Scientist: The target is the transcriptional regulator HTH-type FeoC domain-containing protein from Psychromonas.

Target sequence: MILKSIYEYLQQAGRVEESALLKHFHLRQAGLDALIAPLMRSGKVQKSVHQRGEQLPPIIYYSTTDKQQIPALTIV

Starting nanobody, numbered sequentially: DVQLVESGGGLVQPGGSLRLSCAASESAFRGDLMAWYRQGPGEQRELVAVIESRGFTDYADSVKGRFTISRDNAKNMVYLLMSNLRPEDTAVYYCNRFAEEPWGQGTQVTVSS

Folding the sequences together gives this model.
Amino acid sequence: MILKSIYEYLQQAGRVEESALLKHFHLRQAGLDALIAPLMRSGKVQKSVHQRGEQLPPIIYYSTTDKQQIPALTIV
Amino acid sequence: DVQLVESGGGLVQPGGSLRLSCAASESAFRGDLMAWYRQGPGEQRELVAVIESRGFTDYADSVKGRFTISRDNAKNMVYLLMSNLRPEDTAVYYCNRFAEEPWGQGTQVTVSS
């Protein structure tokens, strides 16, 4: 079950960049979004957004909600 | 308080079918992701199926094509339809929110000829 595997990976790794999840699980963006959304809606996973200035896209991270928040990142 | 009551277990022959039911309190059910787990004799509890309020479902590979999870949000009910049952499906089945505690009493499913 891939949803369980993603959740357990985040539990062990802590905060994980979105691109790393895509690579590790061999997922396209839409595939990851479809799996992460129910985890976020159920309150199990949170999304953190790291702004890098106006010229660069933000970096997206995921963590389980039992992890301490990173103050320099925006929680979505 | 969180309350989950499983029912519908029993003794069934291989190839048979059962439908398990989970009555959840409103507070337990308000989590969007509900799950069925099972624990066989001397085994660790394993995740069998998940269902989310918007229709997302996923299954353990060992039960894909044989088990169907469903939910009735108006009644706070989750169901597990088990078809083509095998002796290795023998376990106590538990309903819960995904990755949450505590556990209910479960319902025993025994598949034996």
């Amino acid at each position: 079950m891939i949803l369980k595997s993603i959740y357990e990976y985040l539990q062990q790794a802590g905060r994980v960049e979105e691109s790393a999840l895509l690579k590790h699980f061999h997922l396209r963006q839409a595939g990851l979004d479809a799996l992460i959304a129910p985890l976020m809606r159920s309150g199990k996973v949170q999304k953190s957004v790291h702004q890098r200035g106006e010229q660069l896209p933000p970096i997206i991270y995921y963590s389980t909600t039992d992890k301490q928040q990173i103050p320099a990142l925006t929680i979505v | 308080d969180v309350q989950l009551v499983e029912s519908g277990g029993g003794l069934v022959q291989p190839g048979g079918s059962l439908r398990l039911s989970c009555a959840a309190s409103e507070s337990a059910f308000r989590g969007d992701l509900m799950a069925w787990y099972r624990q066989g004799p001397g085994e660790q509890r394993e995740l069998v199926a998940v269902i989310e309020s918007r229709g997302f479902t996923d299954y353990a590979d060992s039960v894909k094509g044989r088990f169907t999870i469903s939910r009735d949000n108006a009644k706070n009910m989750v169901y597990l339809l088990m078809s083509n049952l095998r002796p290795e499906d023998t376990a106590v089945y538990y309903c819960n929110r995904f990755a949450e505690e505590p556990w209910g009493q479960g319902t025993q499913v025994t598949v034996s000829s």

Colleague: Every structure and binding effect we discuss is a computational prediction, not a measurement.

Scientist: Is R54->Y/F56->S/E100->T an improvement or a regression over the starting design, our template?

Colleague: A large predicted regression, with no reliable pose. In the template's CDR2, R54 sits against the target's like-charged R41, and F56 packs on its L3, L35 and P38. In CDR3, E100 forms a salt bridge with target K44. Losing both the ring and the bridge may outweigh any relief from repulsion.

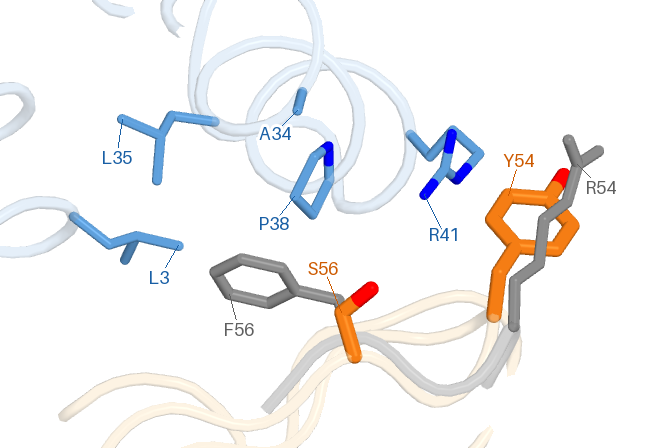
F56->S/R54->Y laid onto the template's pose near target L3, L35, P38 and R41, with old side chains gray, new ones orange and target residues blue. The close-ups each come from a single predicted structure, whose polar contacts are dashed; the text goes by what most predictions agree on, which may be fewer bonds.

Scientist: Does D58->N/Y59->F/F98->W bind more tightly than the template?

Colleague: No, far less tightly, the prediction says, and its placement is uncertain. In CDR2, D58 rests on target M1, which Y59 only grazes. F98, in CDR3, lies against target L3, Y7 and L39 while its backbone hydrogen-bonds to K44. Tryptophan may be too bulky there.

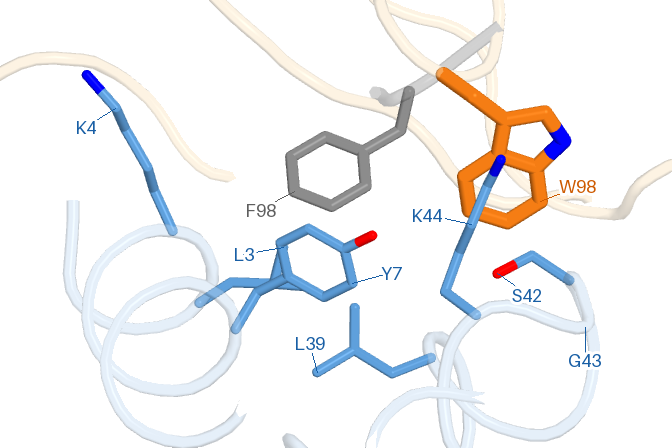
F98->W overlaid on the template's pose, among target L3, Y7, L39 and K44.

Scientist: Gain, loss or no change from D58->F/F98->Y?

Colleague: A large predicted loss, without a dependable pose. Position 58 trades its charge for a ring beside target M1, and tyrosine brings a hydroxyl to F98's mostly hydrophobic surroundings. Either could be costly.

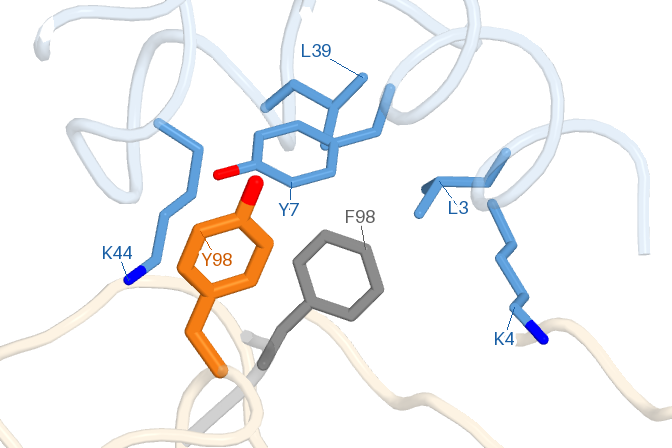
F98->Y on the template's pose, with target L3, Y7 and L39.

Scientist: How would you characterise D32->I/F98->L/E100->D?

Colleague: Severely impaired binding is predicted, and the model cannot place it convincingly. D32, in CDR1, contacts target S42 and becomes nonpolar. Leucine lacks F98's flat aromatic face, and aspartate shortens the reach toward target K44.

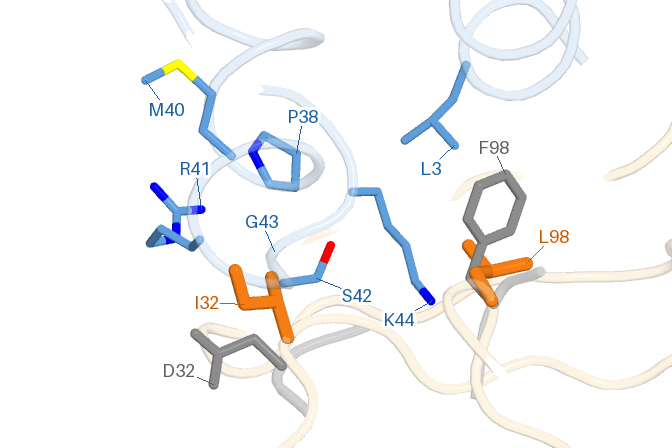
F98->L/D32->I superimposed on the template's pose, near target L3, S42 and K44.

Scientist: Quick check on R54->N/E100->D: gain, loss or wash?

Colleague: A predicted loss, though milder than the previous ones, and again with an uncertain pose. Asparagine removes a positive charge beside target R41, which ought to help. I suspect the shorter acid at 100 serves the K44 salt bridge poorly.

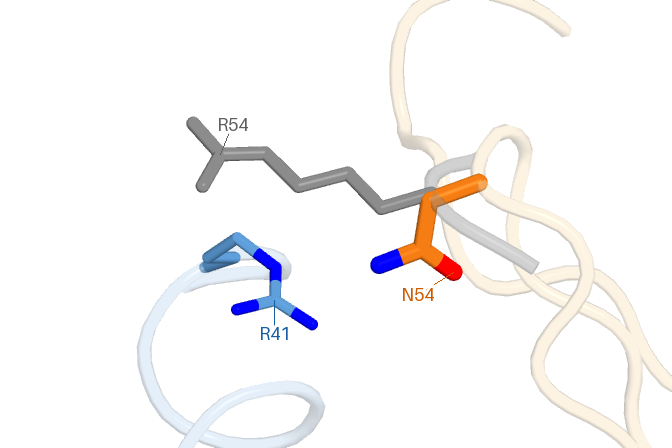
R54->N beside target R41.

Scientist: Does F98->I/E100->M leave binding intact?

Colleague: No, it is predicted to impair it badly, leaving no trustworthy pose. Branched isoleucine replaces the ring against target Y7 and L39, and uncharged methionine cannot form a salt bridge with K44.

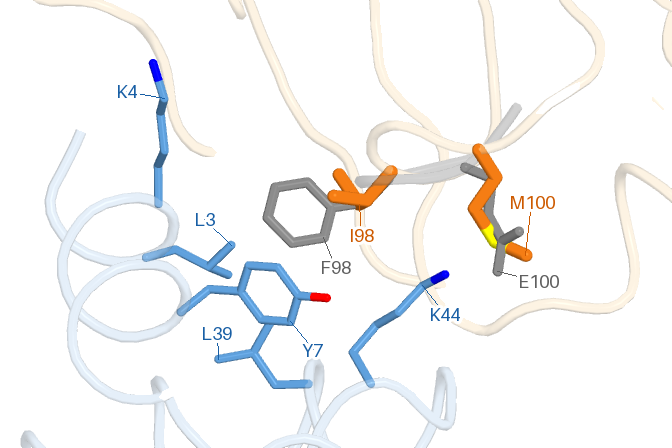
F98->I/E100->M laid onto the template's pose, near target Y7, L39 and K44.

Scientist: Is F56->L/F98->W a step forward or back?

Colleague: A long step back in predicted binding, with no settled placement. Both template phenylalanines contact target L3. One shrinks and the other grows, both staying hydrophobic, so shape probably matters as well as greasiness.

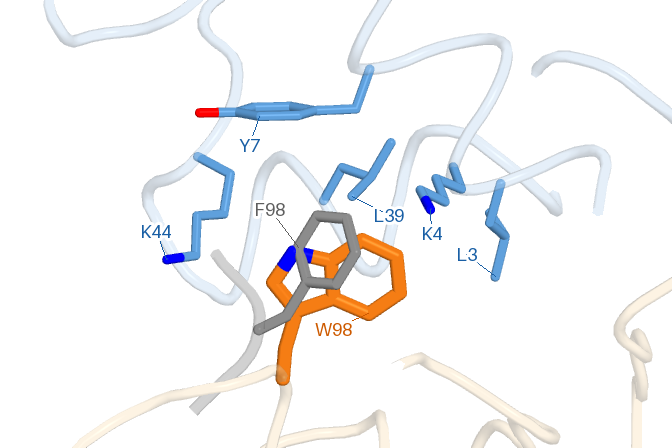
F98->W with target L3, Y7, L39 and K44.

Scientist: Does D32->N/E52->D/R54->N bind more tightly than the template?

Colleague: Yes, it is predicted to, and it becomes the template. In CDR2, D52 keeps glutamate's packing on target P38 and its salt bridge with R41. N54 still contacts R41, now without a like charge, while N32 only brushes S42. Relieved repulsion is a plausible cause, though three substitutions come together. This also points toward E100->D as the trouble when R54->N appeared earlier.

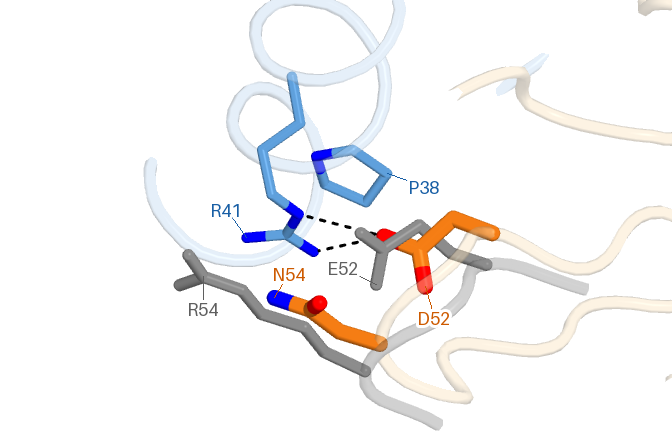
E52->D/R54->N beside target P38 and R41.

Scientist: Gain, loss or no change from N54->V/A99->W?

Colleague: A predicted gain, so this is the new template. V54 stays against target R41. In CDR3, A99 reaches only target Y7, whereas W99 spreads across K4, Y7, E8 and Q11 on one helix face and hydrogen-bonds to Q11. Tryptophan offers both a broad ring and a hydrogen-bond donor, which likely explains much of the gain, although valine may contribute.

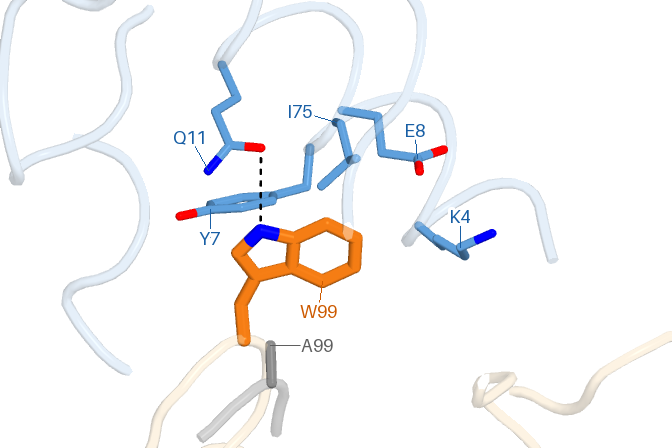
A99->W against target K4, Y7, E8 and Q11.

Scientist: What is the binding outcome of V50->T/V54->N/F98->W?

Colleague: Greatly impaired, by prediction, with no credible pose. V50, in CDR2, packs on target M1, and threonine makes that spot more polar. Asparagine at 54 was acceptable before, so suspicion falls on T50 and on tryptophan crowding F98's site.

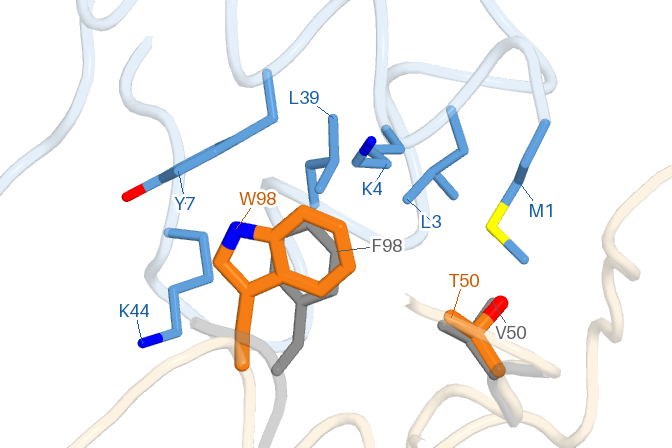
F98->W/V50->T overlaid on the template's pose, near target M1, L3, Y7 and L39.

Scientist: And D58->W/F98->L: gain, loss or wash?

Colleague: A heavy predicted loss, and the pose is unresolved. A large ring replaces the small acid beside target M1, while position 98 gives up the ring that packs on L3, Y7, L39 and K44. Their effects can't be separated.

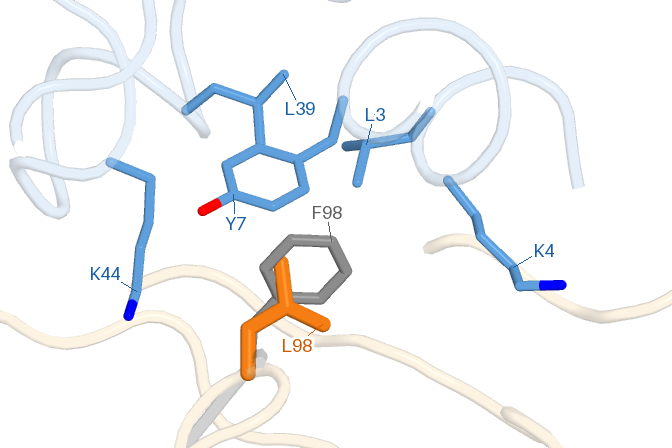
F98->L on the template's pose, among target L3, Y7, L39 and K44.

Scientist: Does binding survive V54->W/F56->Y/F98->Q?

Colleague: It is predicted to suffer greatly, with no reliable placement. The substitutions add bulk beside target R41, a hydroxyl near L3 and P38, and a polar amide near Y7 and L39. Those last two hydrophobic patches probably repay polar groups poorly.

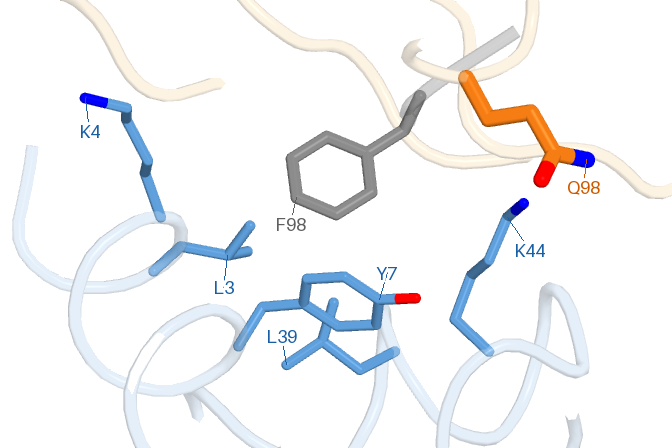
F98->Q laid onto the template's pose, with target L3, Y7 and L39.

Scientist: Improvement or regression with F56->P/F98->Y?

Colleague: A large predicted regression, without a convincing pose. Proline removes the aromatic contact with target L3 and P38 and may distort CDR2. Tyrosine again adds a hydroxyl at 98, so both phenylalanine sites are disturbed.

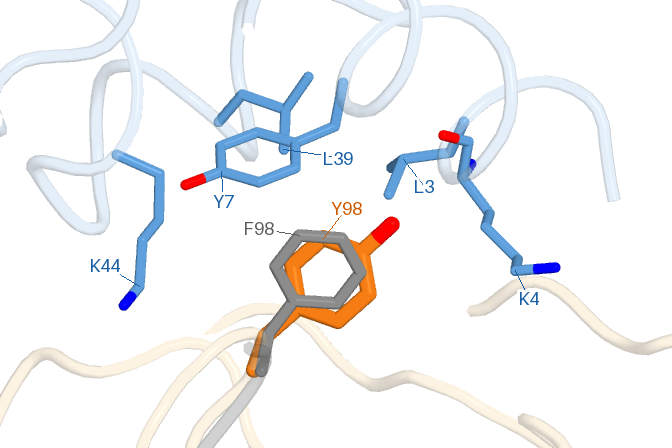
F98->Y superimposed on the template's pose, near target L3, Y7 and L39.

Scientist: Does N32->F/V50->F tighten binding?

Colleague: No, predicted binding is far weaker and the placement doubtful. N32 only skims target S42, but V50 already packs against M1, so there may be no room for a ring at 50.

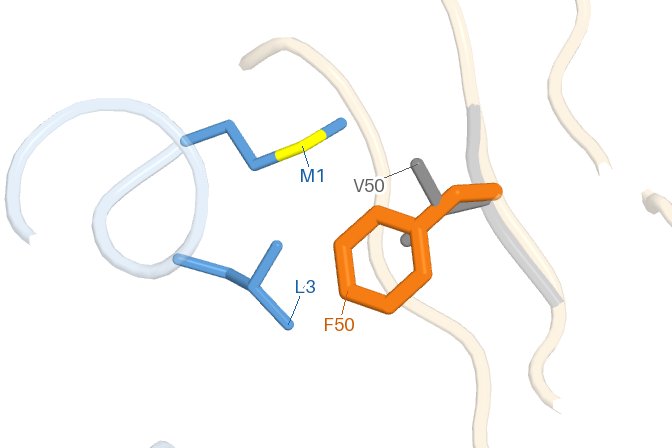
V50->F on the template's pose, beside target M1 and L3.

Scientist: Gain, loss or no change from L33->D/D52->Y/Y59->L?

Colleague: A large predicted loss, and the pose shifts. L33, in CDR1, lightly touches target L3, L39 and S42, whereas D33 makes no lasting contact. Y52 packs on R41 but forfeits the salt bridge, and L59 grazes A34 instead of M1. Binder L47, V50 and V54 lose their contacts with K4, M1 and R41 respectively, while W99 picks up L39 and K44. Removing the bridge and placing a charge near leucines could both unseat the binder.

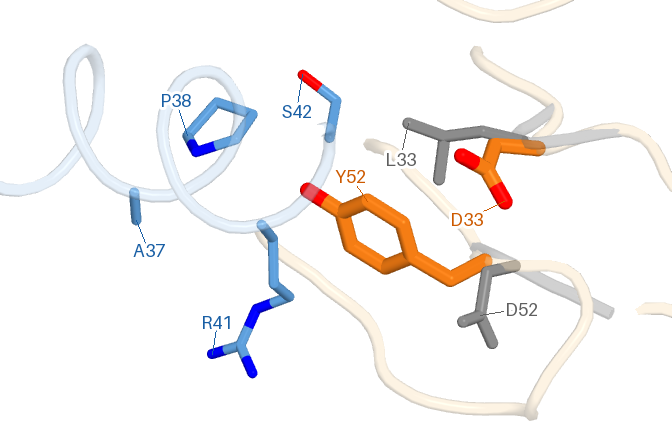
D52->Y/L33->D near target P38, R41 and S42, with the old binder laid onto the new pose.

Scientist: How would you describe G31->T/F98->M?

Colleague: Strongly impaired predicted binding. In CDR1, T31 loses glycine's faint contact with target R41 and S42. M98 packs on L3 and K4, giving up Y7, L39 and the backbone hydrogen bond to K44. W99 picks up L39 and K44 but loses K4, E8 and its hydrogen bond to Q11. That suggests F98 also holds its neighbour in position.

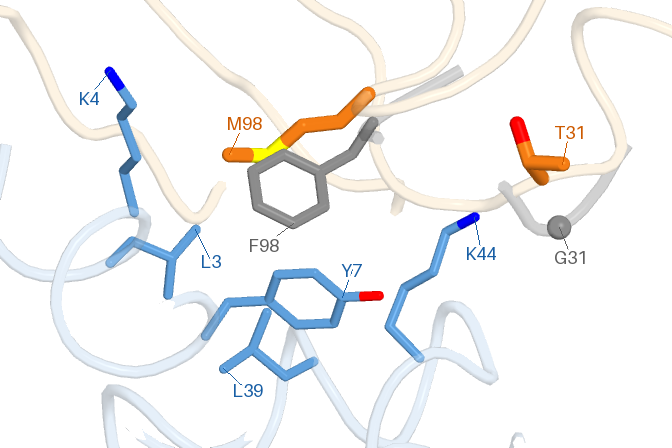
F98->M/G31->T with target L3, K4, Y7, L39 and K44.

Scientist: Gain, loss or wash for G31->R/L33->I/Y59->F?

Colleague: A predicted wash, so the template stays. I33 packs on target P38, L39 and S42, more fully than leucine, and F98 exchanges L3 for K4. R31 only brushes R41 and S42, as F59 does M1. Arginine near R41 might offset the extra packing, but that is a guess.

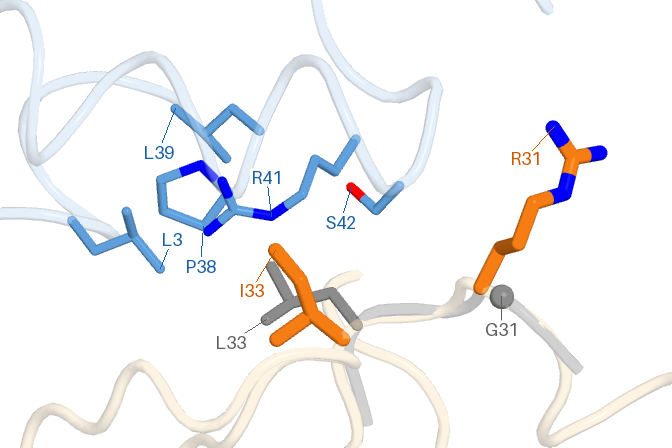
L33->I/G31->R near target P38, L39, R41 and S42.

Scientist: Does A28->I/L33->I/Y59->F leave binding intact?

Colleague: Yes, and it is predicted to improve it, making this the template. I33 again packs on target P38, L39 and S42, and F59 still skims M1. D58 gains packing on L3 and a hydrogen bond to the I2 backbone, while F98 loses L3. Position 28, in CDR1, has no steady target contact before or after. Compared with the previous design, keeping G31 or adding I28 makes the difference, and the contacts don't settle which.

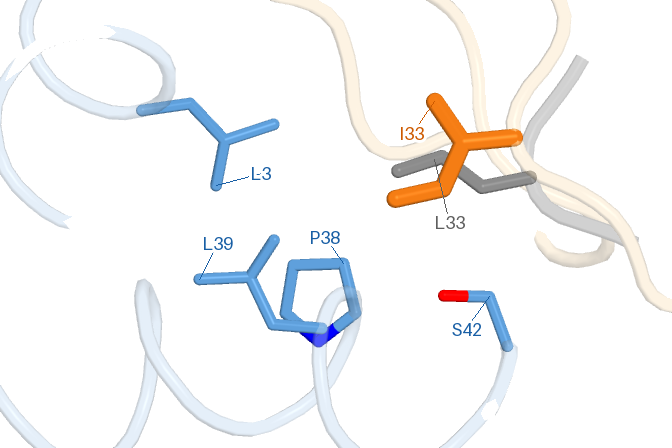
L33->I with target L3, P38, L39 and S42.

Scientist: Which design is best overall?

Colleague: That last one, which has a confidently modelled interface and far better predicted binding than the start. It carries A28->I/D32->N/L33->I/E52->D/R54->V/Y59->F/A99->W.

Final sequence: DVQLVESGGGLVQPGGSLRLSCAASESIFRGNIMAWYRQGPGEQRELVAVIDSVGFTDFADSVKGRFTISRDNAKNMVYLLMSNLRPEDTAVYYCNRFWEEPWGQGTQVTVSS

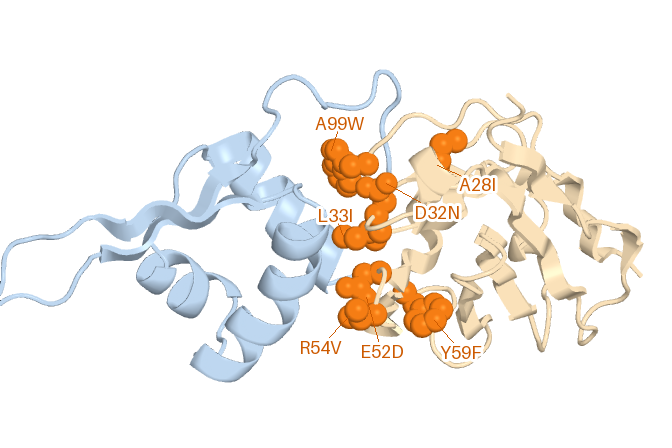
The final complex, with the target pale blue, the binder pale orange and side chains that differ from the start as orange spheres.

Scientist: So what does this target want from a binder?

Colleague: The predictions favor hydrophobic cover for its helices: binder F56 on target L3, L35 and P38, F98 on Y7 and L39, I33 on P38 and L39, and a broad W99 reaching from K4 to Q11. They favor acids facing its positive residues, D52 for R41 and the longer E100 for K44, with a neutral residue at 54.

At the target's N-terminus, they favor compact V50 and framework L47 against M1, with D58 hydrogen-bonding to the I2 and L3 backbone. At its C-terminus, framework Y37 packs on I75, and R45 and E46 meet V76, though no design varies those positions.

The predictions argue against a positive charge at 54, bulky rings at 50 or 58, and giving up either salt bridge. Every design that replaces F56 or F98 fares far worse, always alongside other substitutions, so keeping both phenylalanines is the safest reading.